Our target was the antibiotic biosynthesis monooxygenase of Oceanidesulfovibrio marinus, and our binder was a 125-residue nanobody. Everything you'll hear about structures and binding came from computation, with nothing measured at the bench.

The target sequence: MIVWHSLWQRRLVRAAHSHAKEHATRRPLMSNEPVIVLAMLKFKGPIPQSVLDYLPEVVAKTRAEEGCNSYVPHVPMDGEANQIYLHESWRSKEDLDIHLKTPHLQKLVEVAGPHLAADLDVTLWKSAL

The starting nanobody: QVQLQESGGGLVQAGGSLRLSCAASGGTFSSYAIGWFRQAPGKEREFVAASGSSDGSTYYADSVRGRFTISRDNAKNTVYLEMNSLKPEDTAVYYCAAGVYAPRRDGVRILVMFWGQGTQVTVSS

Predicted complex (target, then binder):
């Protein structure tokens, strides 16, 4: 079992800031419930300029996909940025699978790949509420 | 763009060995997590083995650990699956897959971007 991402999963999934449940609200389980993707790109050094130069294009093309609810790259707030954290929402798992076959994702993987310190850390989540 | 072509499948007696190869073209093979999946008739496609892109880490399904070995040659854009001590339960179509690493509770998985066409492995008793 690969464990190094589980602490981030707990912190990122902990959306239970405050709520007092005075009634039972049952959320239907549906095949088209959004799929959340949390992806970490860790680079050997500072984020390569080639990656930074490509980000606007891959973000724009990804957001134009019908099944993309959101696609947001993040960098750390402090110091030297050696990581990009992608927070994504997809209409369905099938729409994520379509995204996986796109040329713009292929290019992101190939531009970033040689500079990564570790394999991409990608996890899939569903809403807890 | 990336195309994956498997070879090396065939018929083998139980206890025997086979080596599968997967050649990639149309991209930078070293940027991808590469793996093998298999699908027996009437069953879902299942993970077999993976090689990570960055540090050469390898991962195996429990059912093949100790019997199968994955390796990759980035200079040749090729990944190999050495299959030893084959059992009739290993009979399946074996697919090469390339994509991004997506760790799961029950082992390493790949979010697959590209599939190969598959190669048949048949293990007779």
């Amino acid at each position: 079992m690969i464990v190094w991402h589980s602490l981030w999963q707990r912190r990122l999934v902990r959306a239970a800031h405050s709520h007092a449940k005075e009634h039972a609200t049952r959320r239907p389980l549906m095949s088209n419930e959004p799929v959340i993707v949390l992806a970490m790109l860790k680079f050997k050094g500072p984020i390569p300029q080639s990656v930074l130069d490509y980000l606007p294009e891959v973000v724009a093309k990804t957001r134009a996909e019908e099944g993309c609810n959101s696609y947001v790259p993040h960098v750390p707030m402090d110091g030297e940025a050696n990581q990009i954290y992608l927070h994504e929402s997809w209409r369905s798992k099938e729409d994520l699978d379509i995204h996986l076959k796109t040329p713009h994702l292929q290019k992101l993987v190939e531009v970033a790949g040689p500079h990564l310190a570790a394999d991409l850390d990608v996890t899939l989540w569903k809403s807890a509420l | 763009q990336v195309q994956l072509q498997e070879s090396g499948g065939g018929l083998v007696q139980a206890g025997g060995s086979l080596r599968l190869s997967c050649a990639a073209s149309g991209g930078t093979f070293s940027s991808y997590a590469i793996g093998w999946f298999r699908q027996a008739p009437g069953k879902e496609r299942e993970f077999v083995a993976a090689s990570g892109s960055s540090d050469g880490s390898t991962y195996y399904a429990d059912s093949v650990r100790g019997r199968f070995t994955i390796s990759r040659d980035n200079a040749k854009n090729t990944v190999y699956l050495e299959m030893n001590s084959l059992k009739p339960e290993d009979t399946a179509v074996y697919y090469c897959a390339a994509g991004v690493y997506a760790p799961r509770r029950d082992g390493v998985r790949i979010l697959v971007m590209f599939w190969g066409q598959g190669t048949q492995v048949t293990v007779s008793s």

Residues are numbered sequentially along each chain, without an antibody scheme. The site ran from a helical stretch of the target, including L100, L105, Q106, V109 and E110, through a loop carrying A118 and D119, to a strand with V122 and L124. The binder's CDR1 lay against V109 and E110, its CDR2 hydrogen-bonded to D119, and its CDR3 covered the hydrophobic side chains of helix and strand. Each mutant was built from, and compared with, the best design so far, which I'll call the reference.

## Mutant 1: positions 32 and 54

We began with Y to V at position 32 in CDR1 and S to K at position 54 in CDR2. So here's the deal: predicted binding was far worse. The binder's Y32 had rested on the target's V109 and E110 and hydrogen-bonded to E110, while its S54 had made several hydrogen bonds to D119. Valine has no hydroxyl, and lysine may have been too long for serine's spot. The mutant had no reliable pose, and either swap could have been responsible. We kept the reference.

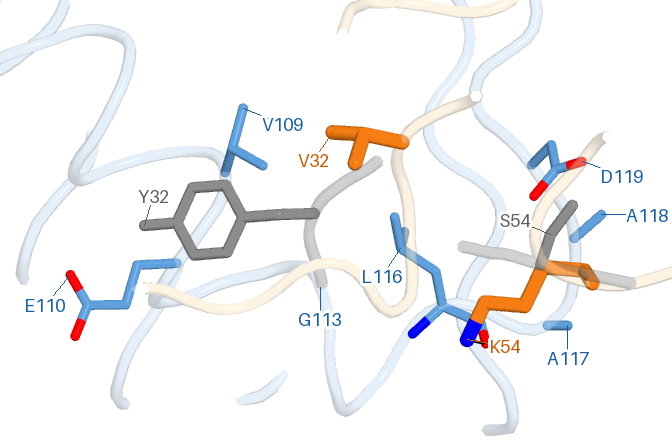
Y to V at position 32 and S to K at position 54 near V109, E110 and D119, with old side chains gray, new ones orange and target residues blue. Throughout, dashed lines are the polar contacts of just the one model drawn; only those that persist from model to model count as bonds in the text.

## Mutant 2: position 27

G to D at position 27, in CDR1, greatly weakened predicted binding. The glycine had only grazed the target's E110, and with aspartate no dependable complex emerged. One plausible reading is that two negative charges were brought too close together. The swap was dropped.

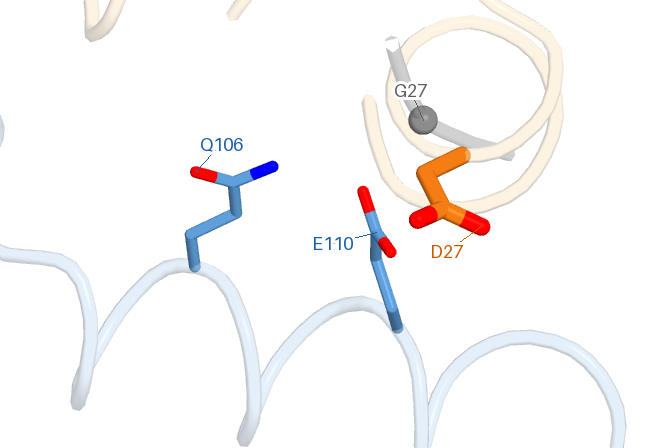
G to D at position 27, laid onto the earlier pose beside the target's Q106 and E110.

## Mutant 3: position 28

The model suggested that T to R at position 28, next door, left affinity higher than before. Threonine had leaned on the target's E110 and hydrogen-bonded to it through the backbone. Arginine kept both contacts and also reached the target's P114. That extra reach probably helped, and positive charge may have suited the acidic neighbor, although no salt bridge appeared. This became the reference.

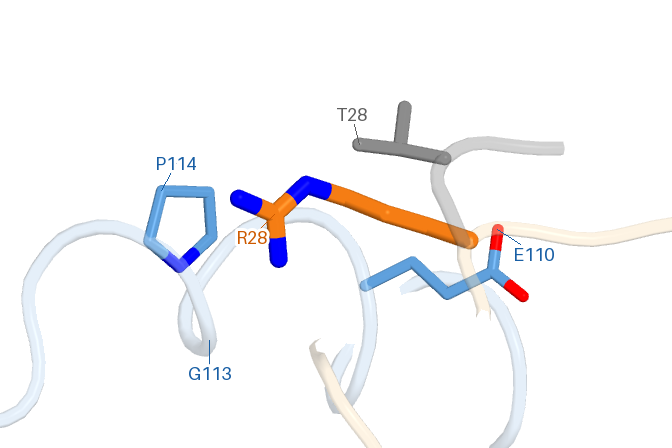
T to R at position 28, with the target's E110, G113 and P114.

## Mutant 4: positions 110 and 112

When I to M at position 110 and V to R at position 112 were modeled together in CDR3, the complex was severely destabilized. The binder's I110 had just brushed the target's W4, and its V112 had brushed L100. Arginine might have been unwelcome near that leucine, but with two swaps and no trustworthy pose, the cause stayed open. Neither was kept.

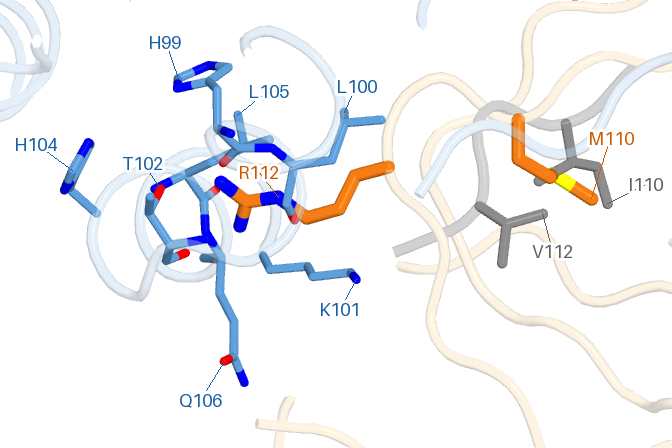
I to M at position 110 and V to R at position 112, laid onto the earlier pose near the target's L100, K101 and L105.

## Mutant 5: position 54

With S to I at position 54, the binder was expected to bind much more weakly. This CDR2 serine had nestled against the target's A118 and D119, hydrogen-bonding to both. Isoleucine is bulkier and has no hydroxyl, and the mutant could not be placed with confidence. Together with the earlier lysine, that suggested a spot suited to a small polar residue. Serine stayed.

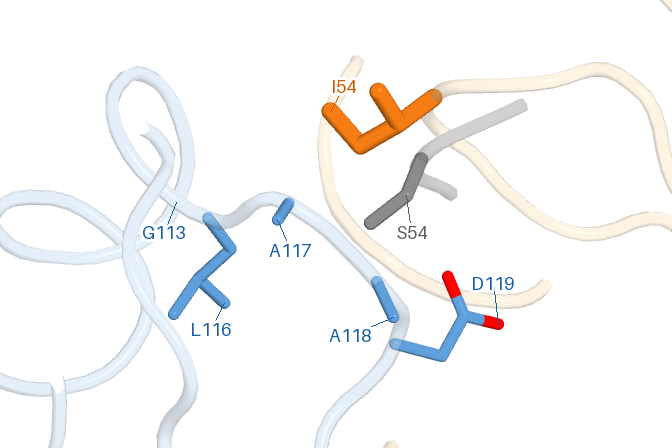
S to I at position 54, laid onto the earlier pose beside the target's A118 and D119.

## Mutant 6: position 104

R to F at position 104, in CDR3, sharply reduced predicted binding. The arginine had made no consistent contact with the target, yet the phenylalanine mutant found no convincing pose. The contacts did not explain this one, and the reference stood.

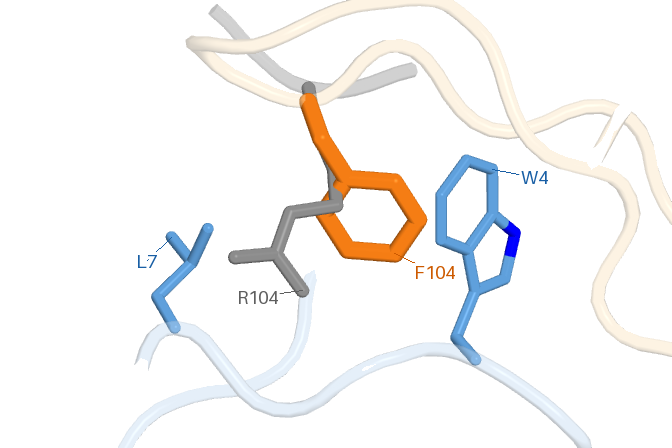
R to F at position 104, laid onto the earlier pose with the target's W4 and L7.

## Mutant 7: positions 27 and 108

Next came G to M at position 27 in CDR1 and V to P at position 108 in CDR3, and the model suggested higher affinity. Methionine skimmed the target's Q106 as well as E110, while binder position 108 had no stable contact before or after. The binder's S54 even stopped packing against D119. Proline may have stiffened the loop, but the contacts explained little, and neither swap could claim the credit alone. Both entered the reference.

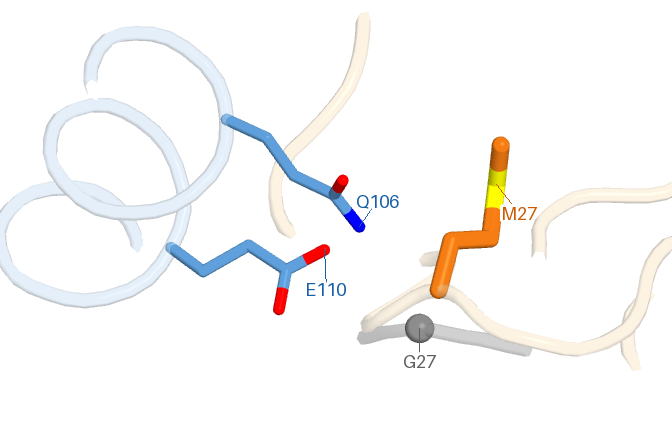
G to M at position 27 near the target's Q106 and E110, with the old binder laid onto the new pose.

## Mutant 8: positions 53 and 110

When S to G at position 53 in CDR2 and I to Y at position 110 in CDR3 were modeled, the complex was destabilized. Glycine kept the backbone hydrogen bond to the target's D119 but gave up serine's side-chain bond. Neither residue at binder position 110 held a steady contact. The pose moved, and the binder's Y101 came off D119. Losing the hydroxyl was a plausible cost, though the tyrosine could have contributed. We discarded both.

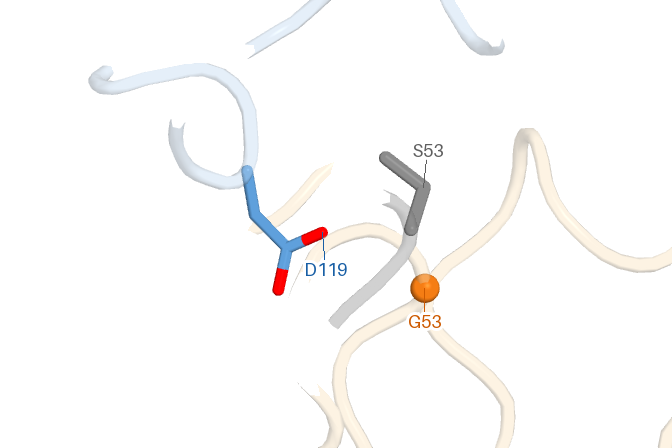
S to G at position 53, beside the target's D119.

## Mutant 9: positions 101 and 104

For Y to P at position 101 with R to M at position 104, both in CDR3, the prediction was far weaker binding. The tyrosine had lain against the target's D119 and shared a backbone hydrogen bond with V122. Proline, which has no backbone NH, met L120 instead. Methionine, like the arginine, made no lasting contact. The binder shifted, and its L111 left the target's V122. Either swap might have disturbed the loop, and neither was carried forward.

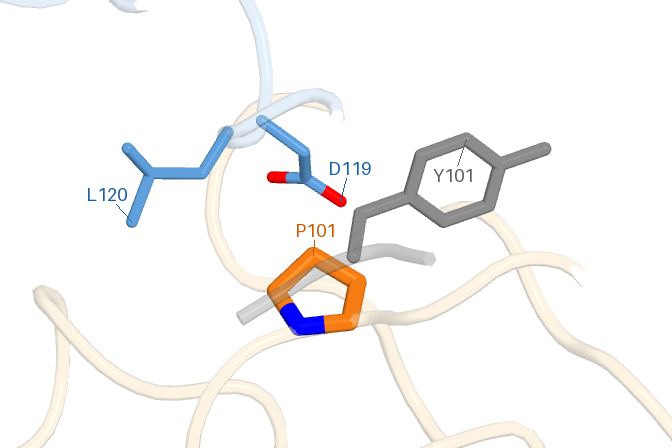
Y to P at position 101, with the target's D119 and L120.

## Mutant 10: position 104

R to F at position 104, now on the newer reference, again greatly weakened predicted binding. Once more, an arginine without a steady target contact gave way to a mutant without a credible pose. Perhaps it supported CDR3's shape, but the contacts could not tell us. Arginine stayed.

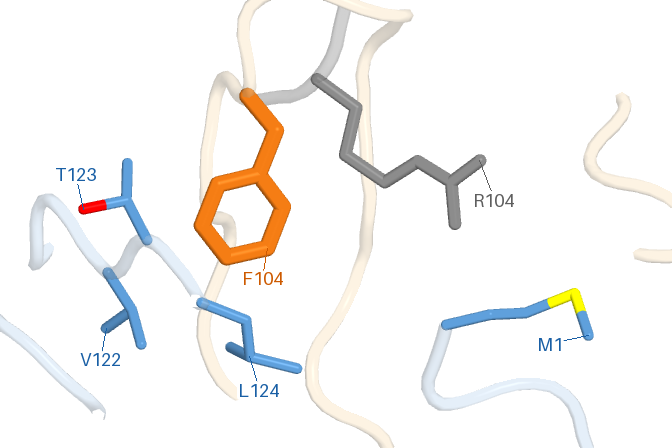
R to F at position 104, laid onto the earlier pose near the target's V122, T123 and L124.

## Mutant 11: position 28

The model suggested that going back, R to T at position 28, left affinity lower. Threonine kept the backbone bond and packing with the target's E110 and added another hydrogen bond to it. In the shifted pose, the binder's S54 also packed against D119 again. But the contact with the target's P114 was gone, supporting the idea that arginine's reach mattered. We kept arginine.

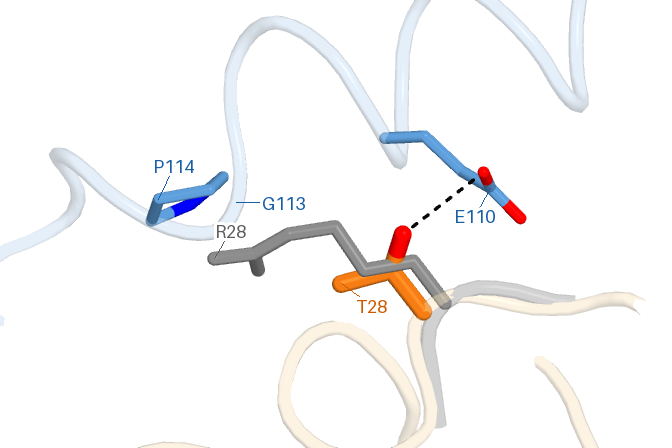
R to T at position 28, with the target's E110, G113 and P114.

## Mutant 12: position 110

When I to L at position 110 was modeled, the complex became less stable. Neither side chain consistently touched the target, yet the pose changed, pulling the binder's Y101 off D119 and its L111 off V122. Isoleucine's branching close to the backbone may have helped shape CDR3, which would also fit the earlier methionine and tyrosine mutants. The reference was unchanged.

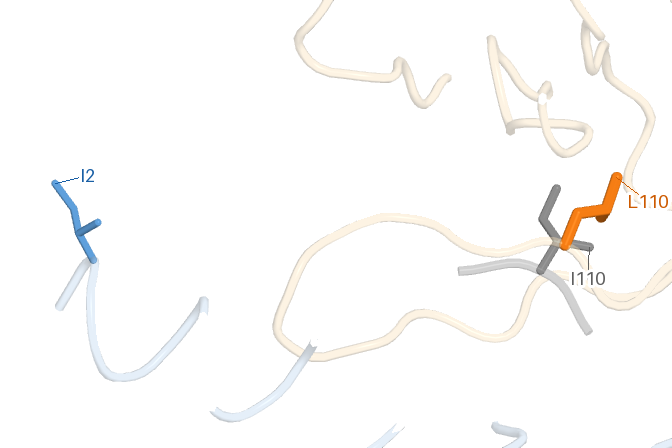
I to L at position 110, near the target's I2.

## Mutant 13: position 101

With Y to G at position 101, the binder was predicted to bind better. Tyrosine's packing on the target's D119 and backbone bond to V122 gave way to glancing touches with D119, L120 and V122. But the binder resettled: its G26 made a backbone hydrogen bond to Q106, its S54 regained packing on D119, and its V100 met V109. Its R104 now formed a salt bridge with the target's D121. Glycine probably offered room and flexibility that tyrosine and proline could not. This became the reference.

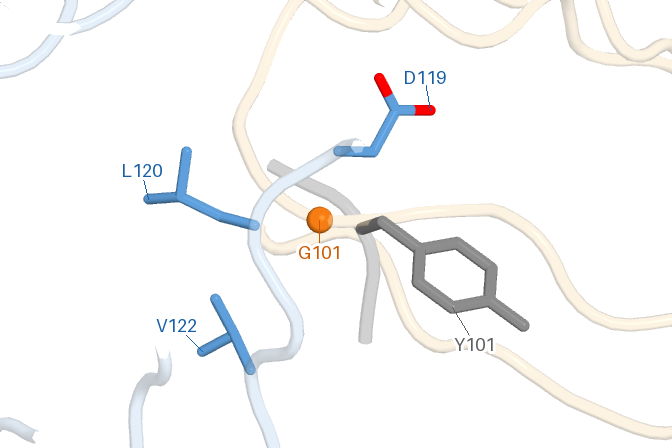
Y to G at position 101, with the target's D119, L120 and V122.

## Mutant 14: positions 104 and 105

R to F at position 104 with R to G at position 105, both in CDR3, weakened predicted binding by a wide margin. Phenylalanine settled against the target's V122 and L124, but the salt bridge to D121 was lost, and the binder's A102 left D119 as the pose moved. Binder position 105 had no regular contact either way. The lost bridge may have mattered, though phenylalanine had also fared badly before that bridge appeared, and the glycine's effect was never isolated. Both were dropped.

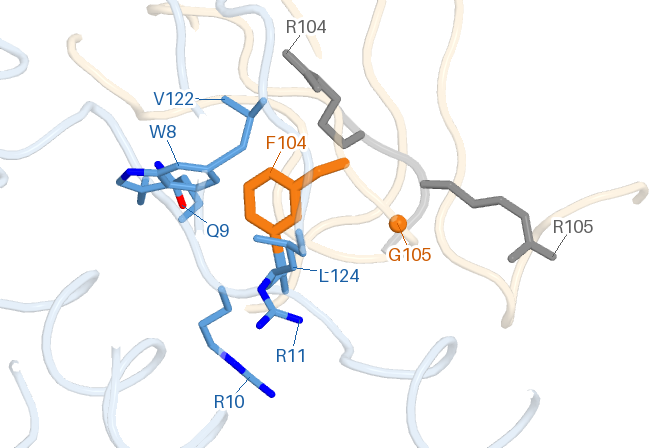
R to F at position 104 and R to G at position 105 near the target's V122 and L124, with the old binder laid onto the new pose.

## Mutant 15: position 32

The model suggested that Y to N at position 32 left affinity far lower. This CDR1 tyrosine had covered the target's V109 and E110 and hydrogen-bonded to E110. Asparagine only grazed V109, and the binder's R28 lost its hold on E110 and P114. Like valine earlier, asparagine was probably too short to do the ring's job. Tyrosine stayed.

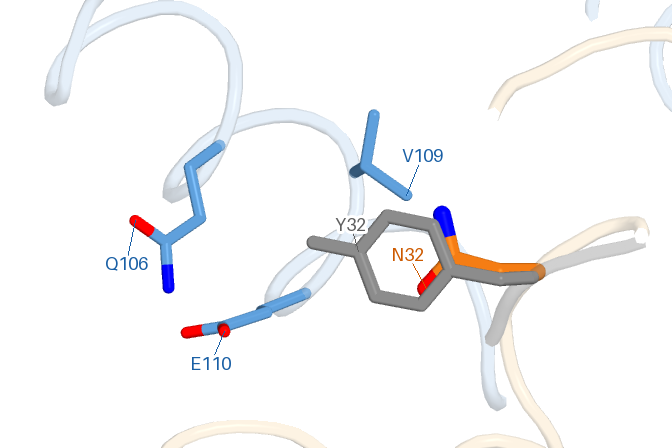
Y to N at position 32, with the target's Q106, V109 and E110.

## Where we ended up

The best design was mutant 13, with a confidently modeled interface and far better predicted binding than the start. It carried G to M at position 27, T to R at position 28, Y to G at position 101 and V to P at position 108.

Its sequence: QVQLQESGGGLVQAGGSLRLSCAASGMRFSSYAIGWFRQAPGKEREFVAASGSSDGSTYYADSVRGRFTISRDNAKNTVYLEMNSLKPEDTAVYYCAAGVGAPRRDGPRILVMFWGQGTQVTVSS

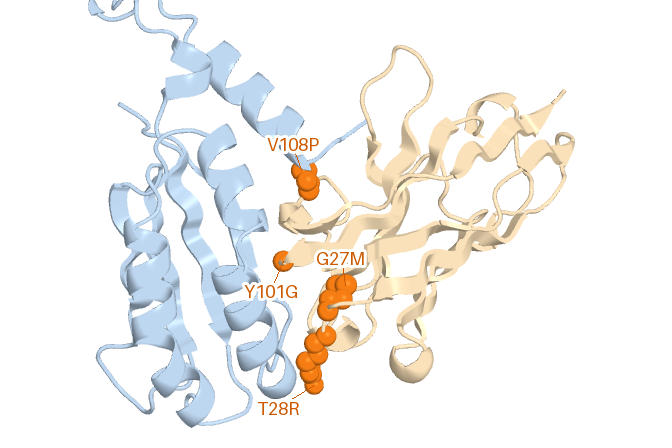
The whole final complex, with the target pale blue, the binder pale orange and side chains that differ from the start as orange spheres.

So what did this target want? At its helix, the predictions favored a tyrosine at binder position 32, covering V109 and bonding to E110, and a long arginine at 28, reaching P114. At its D119, they favored small hydrogen-bonding serines at binder positions 54 and, less certainly, 53. In CDR3 they favored glycine at 101, isoleucine at 110 and arginine at 104, opposite the target's D121.

The binder's L111 and M113 covered the target's hydrophobic patch of L100, L105, V109, V122 and L124, though neither was swapped. The binder's F47, P108 and I110 ended up against the target's W4.

The predictions argued against an acid at binder position 27, a shorter side chain at 28 or 32, bulk at 54 and a hydrophobic replacement at 104. They also favored caution with CDR3 residues that seemed idle, since even isoleucine to leucine moved the whole pose.